Side-chain substitutions in a minibinder against a Rap1a immunity protein domain

The surface covered by the binder is largely helical, with hydrophobic patches, scattered charges and an adjoining loop whose backbone is open to hydrogen bonding. It belongs to a Rap1a immunity protein domain-containing protein from Alphaproteobacteria, and the sequence shown may be only one domain of it. All structures are computed, as is every judgement of whether binding rises, falls or holds; nothing is measured.

Target sequence: MKKKLVIFILPIFLIVNNSLSQEFSAYDLLKSCNNYKTWIDGNFEDPVDPQILFNMGKCQGIMETTGKVMLTLCIERKRNANINKQLTANLEGVKTITLVKEYVSRASKVTNLQKYNAQELLSVILSKRWPCR

Starting binder, 88 residues: MSLEEAAEKLKKALESGNEEEIEKALEELEKEMEKHSKEEVMEFAKKLLKEGVDSPKEPGFNFFDLGAIHFVAMVLQGKDPEEFLKNF

Modelled complex:
Amino acid sequence: MKKKLVIFILPIFLIVNNSLSQEFSAYDLLKSCNNYKTWIDGNFEDPVDPQILFNMGKCQGIMETTGKVMLTLCIERKRNANINKQLTANLEGVKTITLVKEYVSRASKVTNLQKYNAQELLSVILSKRWPCR
Amino acid sequence: MSLEEAAEKLKKALESGNEEEIEKALEELEKEMEKHSKEEVMEFAKKLLKEGVDSPKEPGFNFFDLGAIHFVAMVLQGKDPEEFLKNF
């Protein structure tokens, strides 16, 4: 059980980070999540080309993966206080769309958004909004 | 088999946590996607995205939502999904 959980969490976290290297900044995530939010707000009726579809998938995938990792670490932090708080968030029951909207709202107010790694900024936003405590 | 059946198989494999079962289910989904038109695959991916909108965060891992969307997106862009698996 523990080995399988670590096996799934670690590779996905590494893949998200690799996909978010120099070419996937916090600005890129904002664009991708705006594509997803706009499609949702338009009642799923707006036309979607393959690139927009890919961007929406990136947004959903990053929100799902990061959210699950941060929630899992929040629960694990109760047994291991050495886990960094900024990697944790109390996200139980929080919907994917809620994460998307929070990121879009907060990231859109950040100057020089392209300077930040998407995963790092997302973690800060989620840990502050839903503190593990 | 259908896209829906292949995706359901992957979902069950992810819930089991069995690495061999997950790998087989991913291969089956990829092959099933190659049997369908681009439009059919895109409509399927849109369906998955709609279903994920209200997905609540729960402890544990649900790889299906991430894997299926990213897998479909990689295929649509001509990327090799097996490169994803080789890096683990």

The binder meets the target through its third helix, its fourth helix and the loop between them. All substitutions are in the binder, and each trial is built on and compared with the current lead, initially the starting design.

Once His70→Asp is introduced, the predicted interaction strengthens. In the fourth helix, histidine hydrogen-bonds to the backbone of target Gly57; aspartate instead lies against target Phe54, and binder Ile69 gains contact with target Leu53. The shorter side chain may let this helix settle better. The variant becomes the current lead.

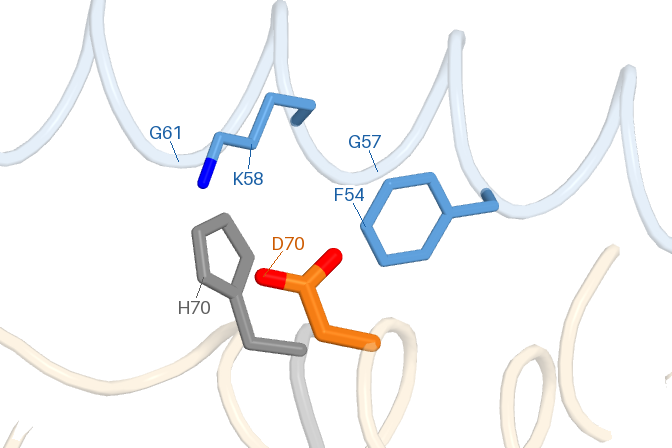
His70→Asp near target Phe54, Gly57 and Lys58, with the old side chain gray, the new one orange and target residues blue. Each close-up shows one of several predicted models, with close polar atoms joined by dashes; the text counts only contacts that most of the models share.

The Lys50→Glu/Gln77→Met variant is predicted to bind much like the current lead and is set aside. Position 50, in the third helix, rests on target Trp39 and Phe44 with either charge. Met77, in the fourth, trades a hydrogen bond to the backbone of target Pro50 for broader packing on Pro50, Gln51 and Phe54.

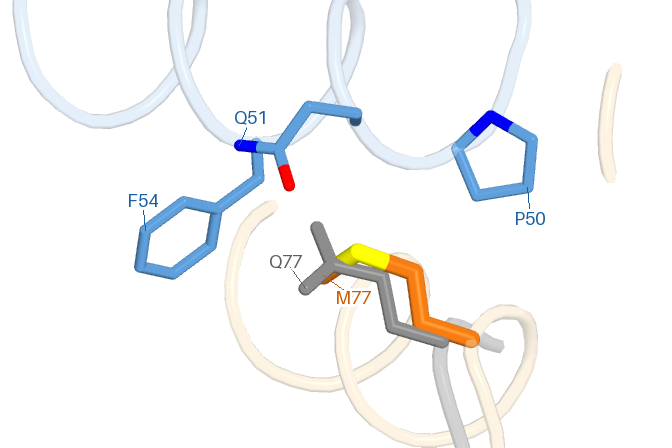
Gln77→Met beside target Pro50, Gln51 and Phe54.

With Lys57→Ile/Leu66→Thr, modelled binding improves, and both are kept. Loop residue 57 gives up a salt bridge to target Glu64 and a hydrogen bond to Thr96. Isoleucine still contacts target Gly67, Leu91 and Leu99, adds Lys68 and Leu71, and retains the backbone pairing with Gly93 and Val94. Thr66, in the fourth helix, adds target Gly61 to its contact with Gln60. A leucine-lined pocket plausibly suits isoleucine, although either substitution could supply the gain.

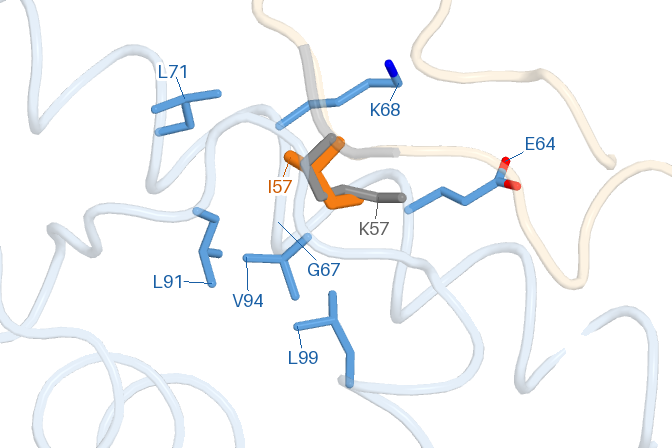
Lys57→Ile among target Glu64, Leu71, Leu91 and Leu99.

Once Met42→Glu/Pro59→Ser is introduced, the computed interaction weakens, and the pair is dropped. Met42, in the third helix, covers target Val48, Asp49, Pro50 and Leu53, whereas glutamate only grazes that patch. Ser59 loses the loop proline's contacts with target Leu71 and Ile75, and the binder shifts. Both substitutions remove nonpolar packing, a likely cause.

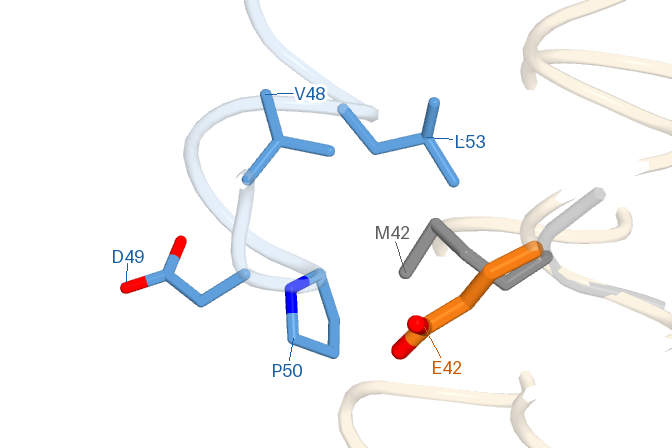
Met42→Glu near target Val48, Asp49, Pro50 and Leu53.

The Val53→Ala/Glu58→Asp/Phe64→Tyr variant shows no clear difference in predicted binding and is not retained. At the end of the third helix, alanine loses packing on target Phe44 and Ile97 but keeps the backbone hydrogen bond to Ile97. In the loop, Asp58 forms a salt bridge with target Lys68, while Tyr64 leaves target Pro11 and Ile15. Gains and losses may offset one another.

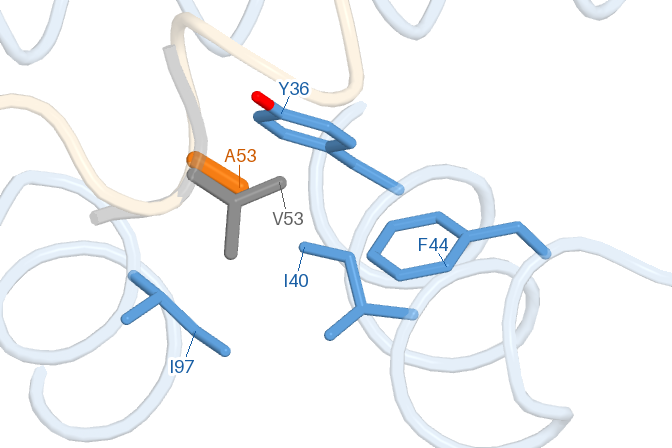
Val53→Ala beside target Tyr36, Ile40, Phe44 and Ile97.

With Glu58→Asp alone, expected binding holds steady, and the current lead stands. Aspartate, like glutamate, only brushes target Lys68 and Leu71, so shortening the acid does not guarantee the salt bridge.

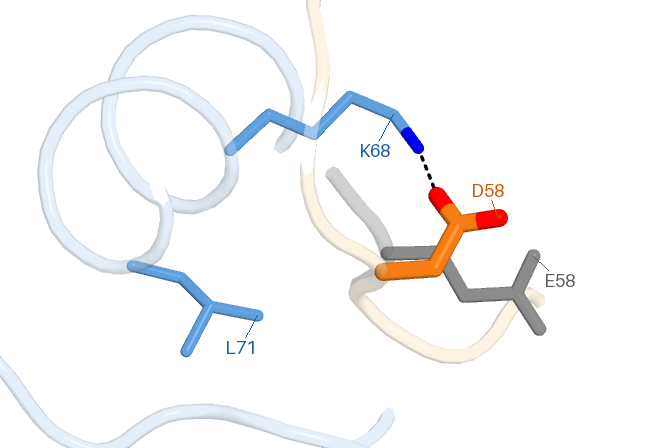
Glu58→Asp near target Lys68 and Leu71.

Once Gly17→Tyr/Ile57→Val is introduced, the predicted interaction is about the same, and neither is kept. Tyr17, in an earlier loop, reaches target Ile7, which glycine does not. Val57 loses target Lys68 and Leu99 but retains Gly67, Leu71, Leu91 and the backbone pairing, suggesting that a smaller branched residue is tolerated.

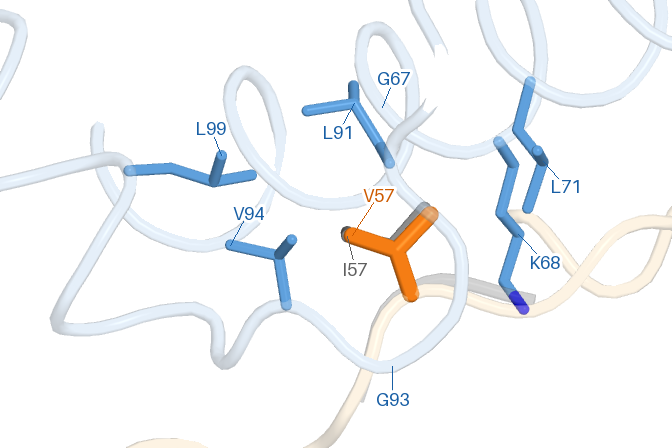
Ile57→Val among target Gly67, Leu71, Leu91 and Leu99.

The Phe64→Tyr variant is modelled as binding comparably to the current lead, which stays. Tyrosine makes no lasting contact where phenylalanine touches target Pro11 and Ile15, so that packing appears dispensable.

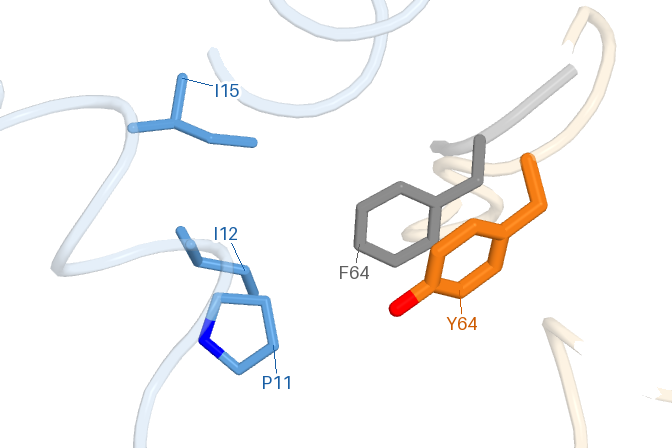
Phe64→Tyr near target Pro11, Ile12 and Ile15.

With Asp54→Glu/Glu58→Asp/Pro81→Val, predicted binding improves, and all three carry forward. In the loop, Asp54 merely rests against target Lys95, whereas the longer glutamate forms a salt bridge. Asp58 now engages target Lys68 through a salt bridge and a backbone hydrogen bond. Position 81, in the fifth helix, stays clear of the target. Charge pairing is a plausible explanation, but Asp58 alone is neutral, so the credit belongs to the combination.

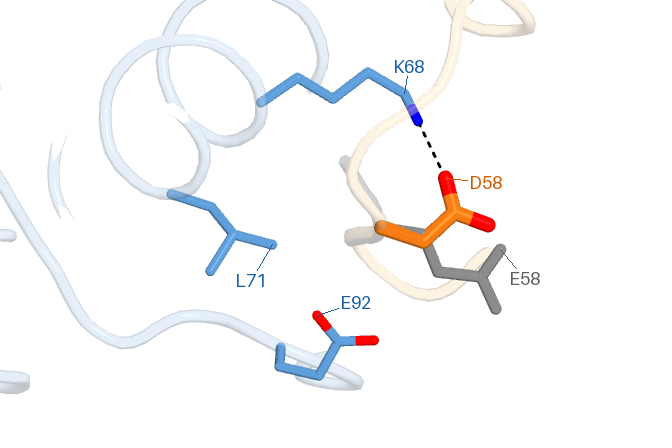
Glu58→Asp beside target Lys68, Leu71 and Glu92.

Once Val53→Leu/Phe61→Arg/Ile69→Thr is introduced, the modelled interaction weakens, and the variant is discarded. Leu53 keeps valine's contacts, and Thr69 still touches target Leu53. Arg61, however, loses the loop phenylalanine's packing on target Phe8, and binder Leu49 parts from target Gln60. The lost aromatic contact is a reasonable suspect, though it is not isolated.

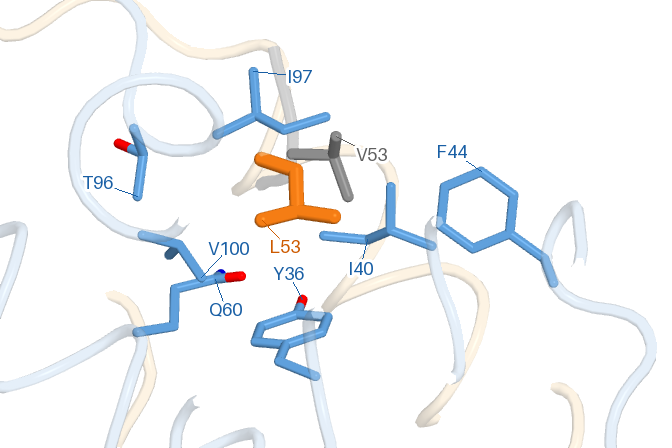
Val53→Leu among target Tyr36, Ile40, Phe44 and Ile97.

The Leu48→His/Pro59→His/Phe63→Asn variant is predicted to be a far weaker binder and is rejected. Position 48, in the third helix, stays marginal. His59 keeps target Leu71 and Ile75 and adds a hydrogen bond to Glu92, while Asn63 gives up phenylalanine's packing on target Thr65 and Lys68. The contacts hardly explain so large a drop; losing proline's rigidity and an aromatic ring may unsettle the loop.

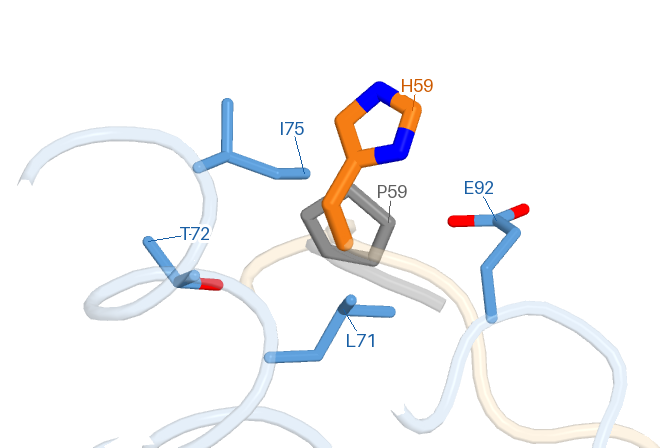
Pro59→His near target Leu71, Ile75 and Glu92.

With Glu15→Leu/Asp70→Gln/Val72→Ile, computed binding improves, giving a new current lead. Gln70 extends from target Phe54 to Gly57 and Lys58, and binder Gly60 gains a backbone hydrogen bond to target Lys68. Leu15, in the first helix, only skims target Ile12, and Ile72 remains as distant from target Leu53 as valine. Glutamine's longer, neutral side chain may fit this surface better, but it is not tested alone.

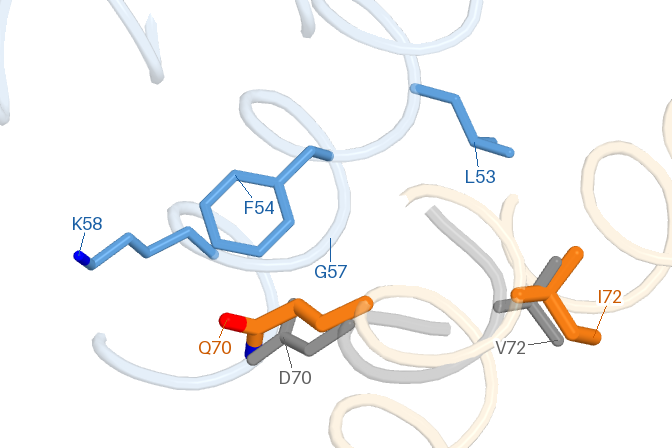
Asp70→Gln/Val72→Ile beside target Leu53, Phe54, Gly57 and Lys58.

Once Gln70→Ala/Ala73→Tyr is introduced, the predicted interaction weakens sharply, and both are discarded. Neither new residue holds a contact, the binder shifts, and the fourth helix loses packing on target Pro50 and Leu53. Ala73 sits against target Leu53 and Phe54, so tyrosine probably lacks room there, while alanine at 70 may be too short to reach.

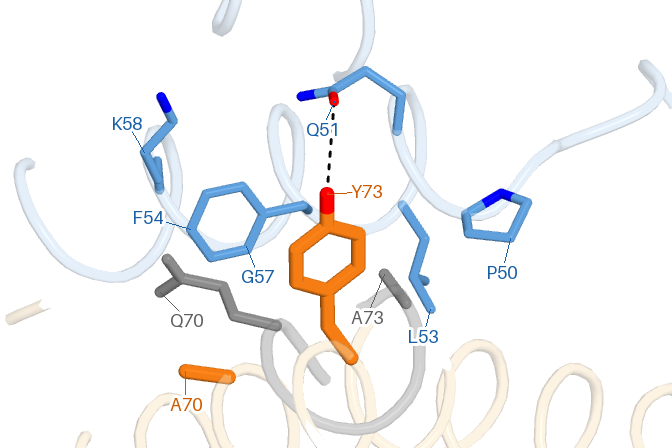
Gln70→Ala/Ala73→Tyr near target Pro50, Leu53, Phe54 and Lys58.

The Ile57→Phe/Gln77→Tyr variant is expected to bind more weakly and is not kept. Phe57 adds target Glu64, Lys95 and Thr96 but loses Leu71, and binder Asn62 loses its hydrogen bond to target Lys68. Tyr77 touches target Pro50 as glutamine does. The ring at 57 may fit poorly despite its wider contact, though Tyr77 could also contribute.

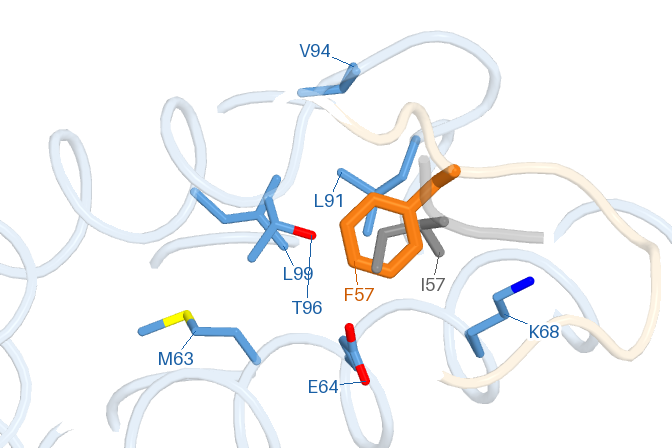
Ile57→Phe among target Glu64, Lys68, Leu91 and Leu99.

With Glu54→Ala/Asn62→His/Thr66→Met, predicted binding deteriorates severely, and the current lead is retained. No reliable binding arrangement emerges, so the new contacts are unknown. The replaced residues supply the salt bridge to target Lys95, a hydrogen bond to Lys68 and packing on Gln60 and Gly61. Methionine might crowd that last site, but the similarly sized leucine fits in earlier designs, and the cause remains unresolved.

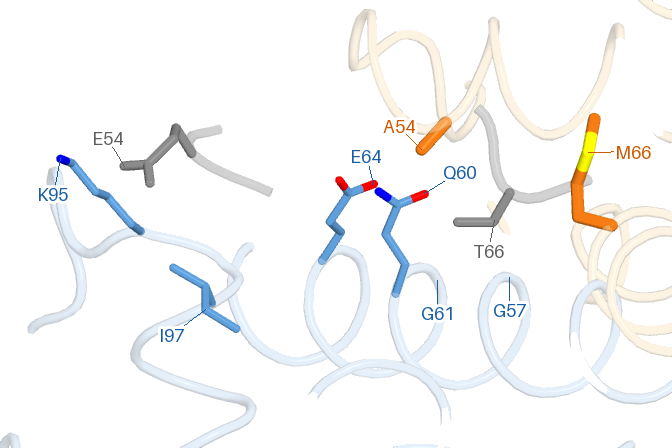
Glu54→Ala/Thr66→Met laid onto the earlier design's pose, near target Gln60, Gly61 and Lys95.

Once Pro56→Tyr/Phe61→Leu/Ile69→Leu is introduced, the computed interaction weakens, and the variant is dropped. Tyr56 adds target Lys95 to the loop's contact with Gly93, Leu61 loses target Leu5, Phe8 and Ile9, and Leu69 moves from target Leu53 to Gly57. Binder Val53 also loses its backbone hydrogen bond to target Ile97. Both replacements of Phe61 accompany a decline, suggesting that the ring matters, although neither occurs alone.

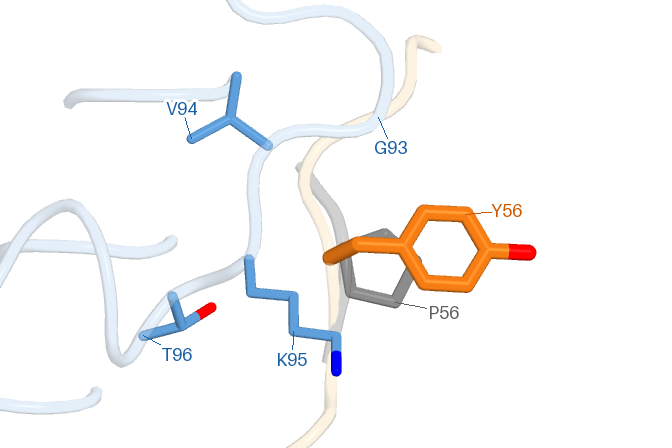
Pro56→Tyr beside target Gly93, Val94, Lys95 and Thr96.

The Val53→Ile variant is essentially no different in predicted binding and is not adopted. Isoleucine reproduces valine's packing on target Tyr36, Ile40, Phe44 and Ile97 and its backbone hydrogen bond, so the extra carbon appears to add little.

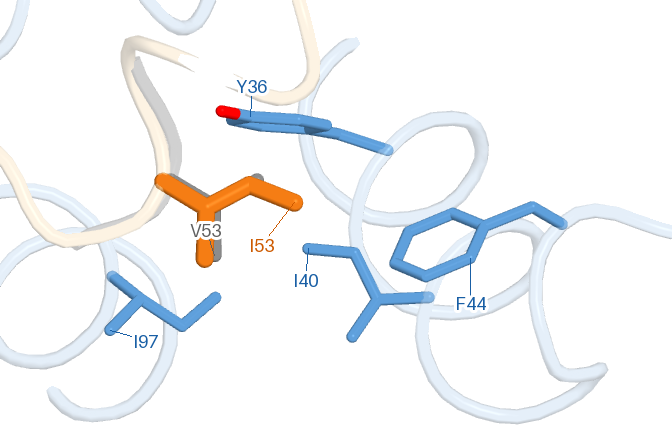
Val53→Ile among target Tyr36, Ile40, Phe44 and Ile97.

The best design overall carries Glu15→Leu/Asp54→Glu/Lys57→Ile/Glu58→Asp/Leu66→Thr/His70→Gln/Val72→Ile/Pro81→Val. It is predicted to bind far better than the starting design, with a confidently modelled interface.

Final binder: MSLEEAAEKLKKALLSGNEEEIEKALEELEKEMEKHSKEEVMEFAKKLLKEGVESPIDPGFNFFDTGAIQFIAMVLQGKDVEEFLKNF

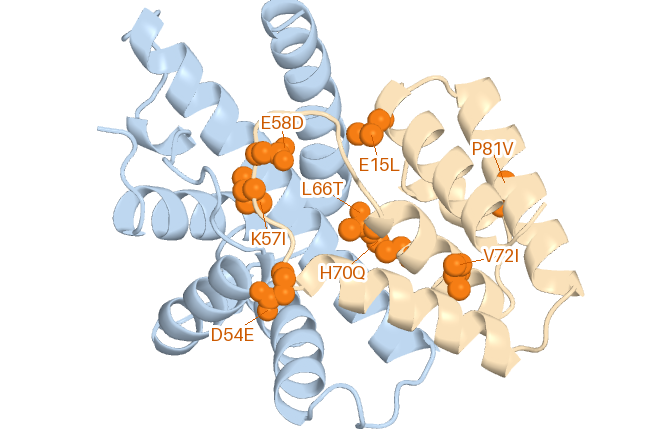
The final complex, with the target pale blue, the binder pale orange and side chains that differ from the start as orange spheres.

Against this target, the predictions favor a third helix that lays nonpolar Met42, Leu49 and Val53 over the surface around target Tyr36, Trp39, Phe44 and Leu53, with some latitude in size at binder position 53. In the loop, they favor backbone pairing with target Gly93, Val94 and Thr96, a branched aliphatic residue at 57, and acids at 54 and 58 facing target Lys95 and Lys68. The prolines at 56 and 59, the phenylalanines at 61 and 63, and Asn62 are best retained. In the fourth helix, the favored combination is Thr66, Gln70 and a small residue at 73, close against the target helix that carries Leu53, Phe54 and Gly61.

The predictions disfavor variants with aromatic bulk at 57 or 73, alanine at 54 or 70, or polar replacements for Met42 and the loop's nonpolar contacts. Most of these preferences come from combined substitutions, so they are firmer for each group than for any single position.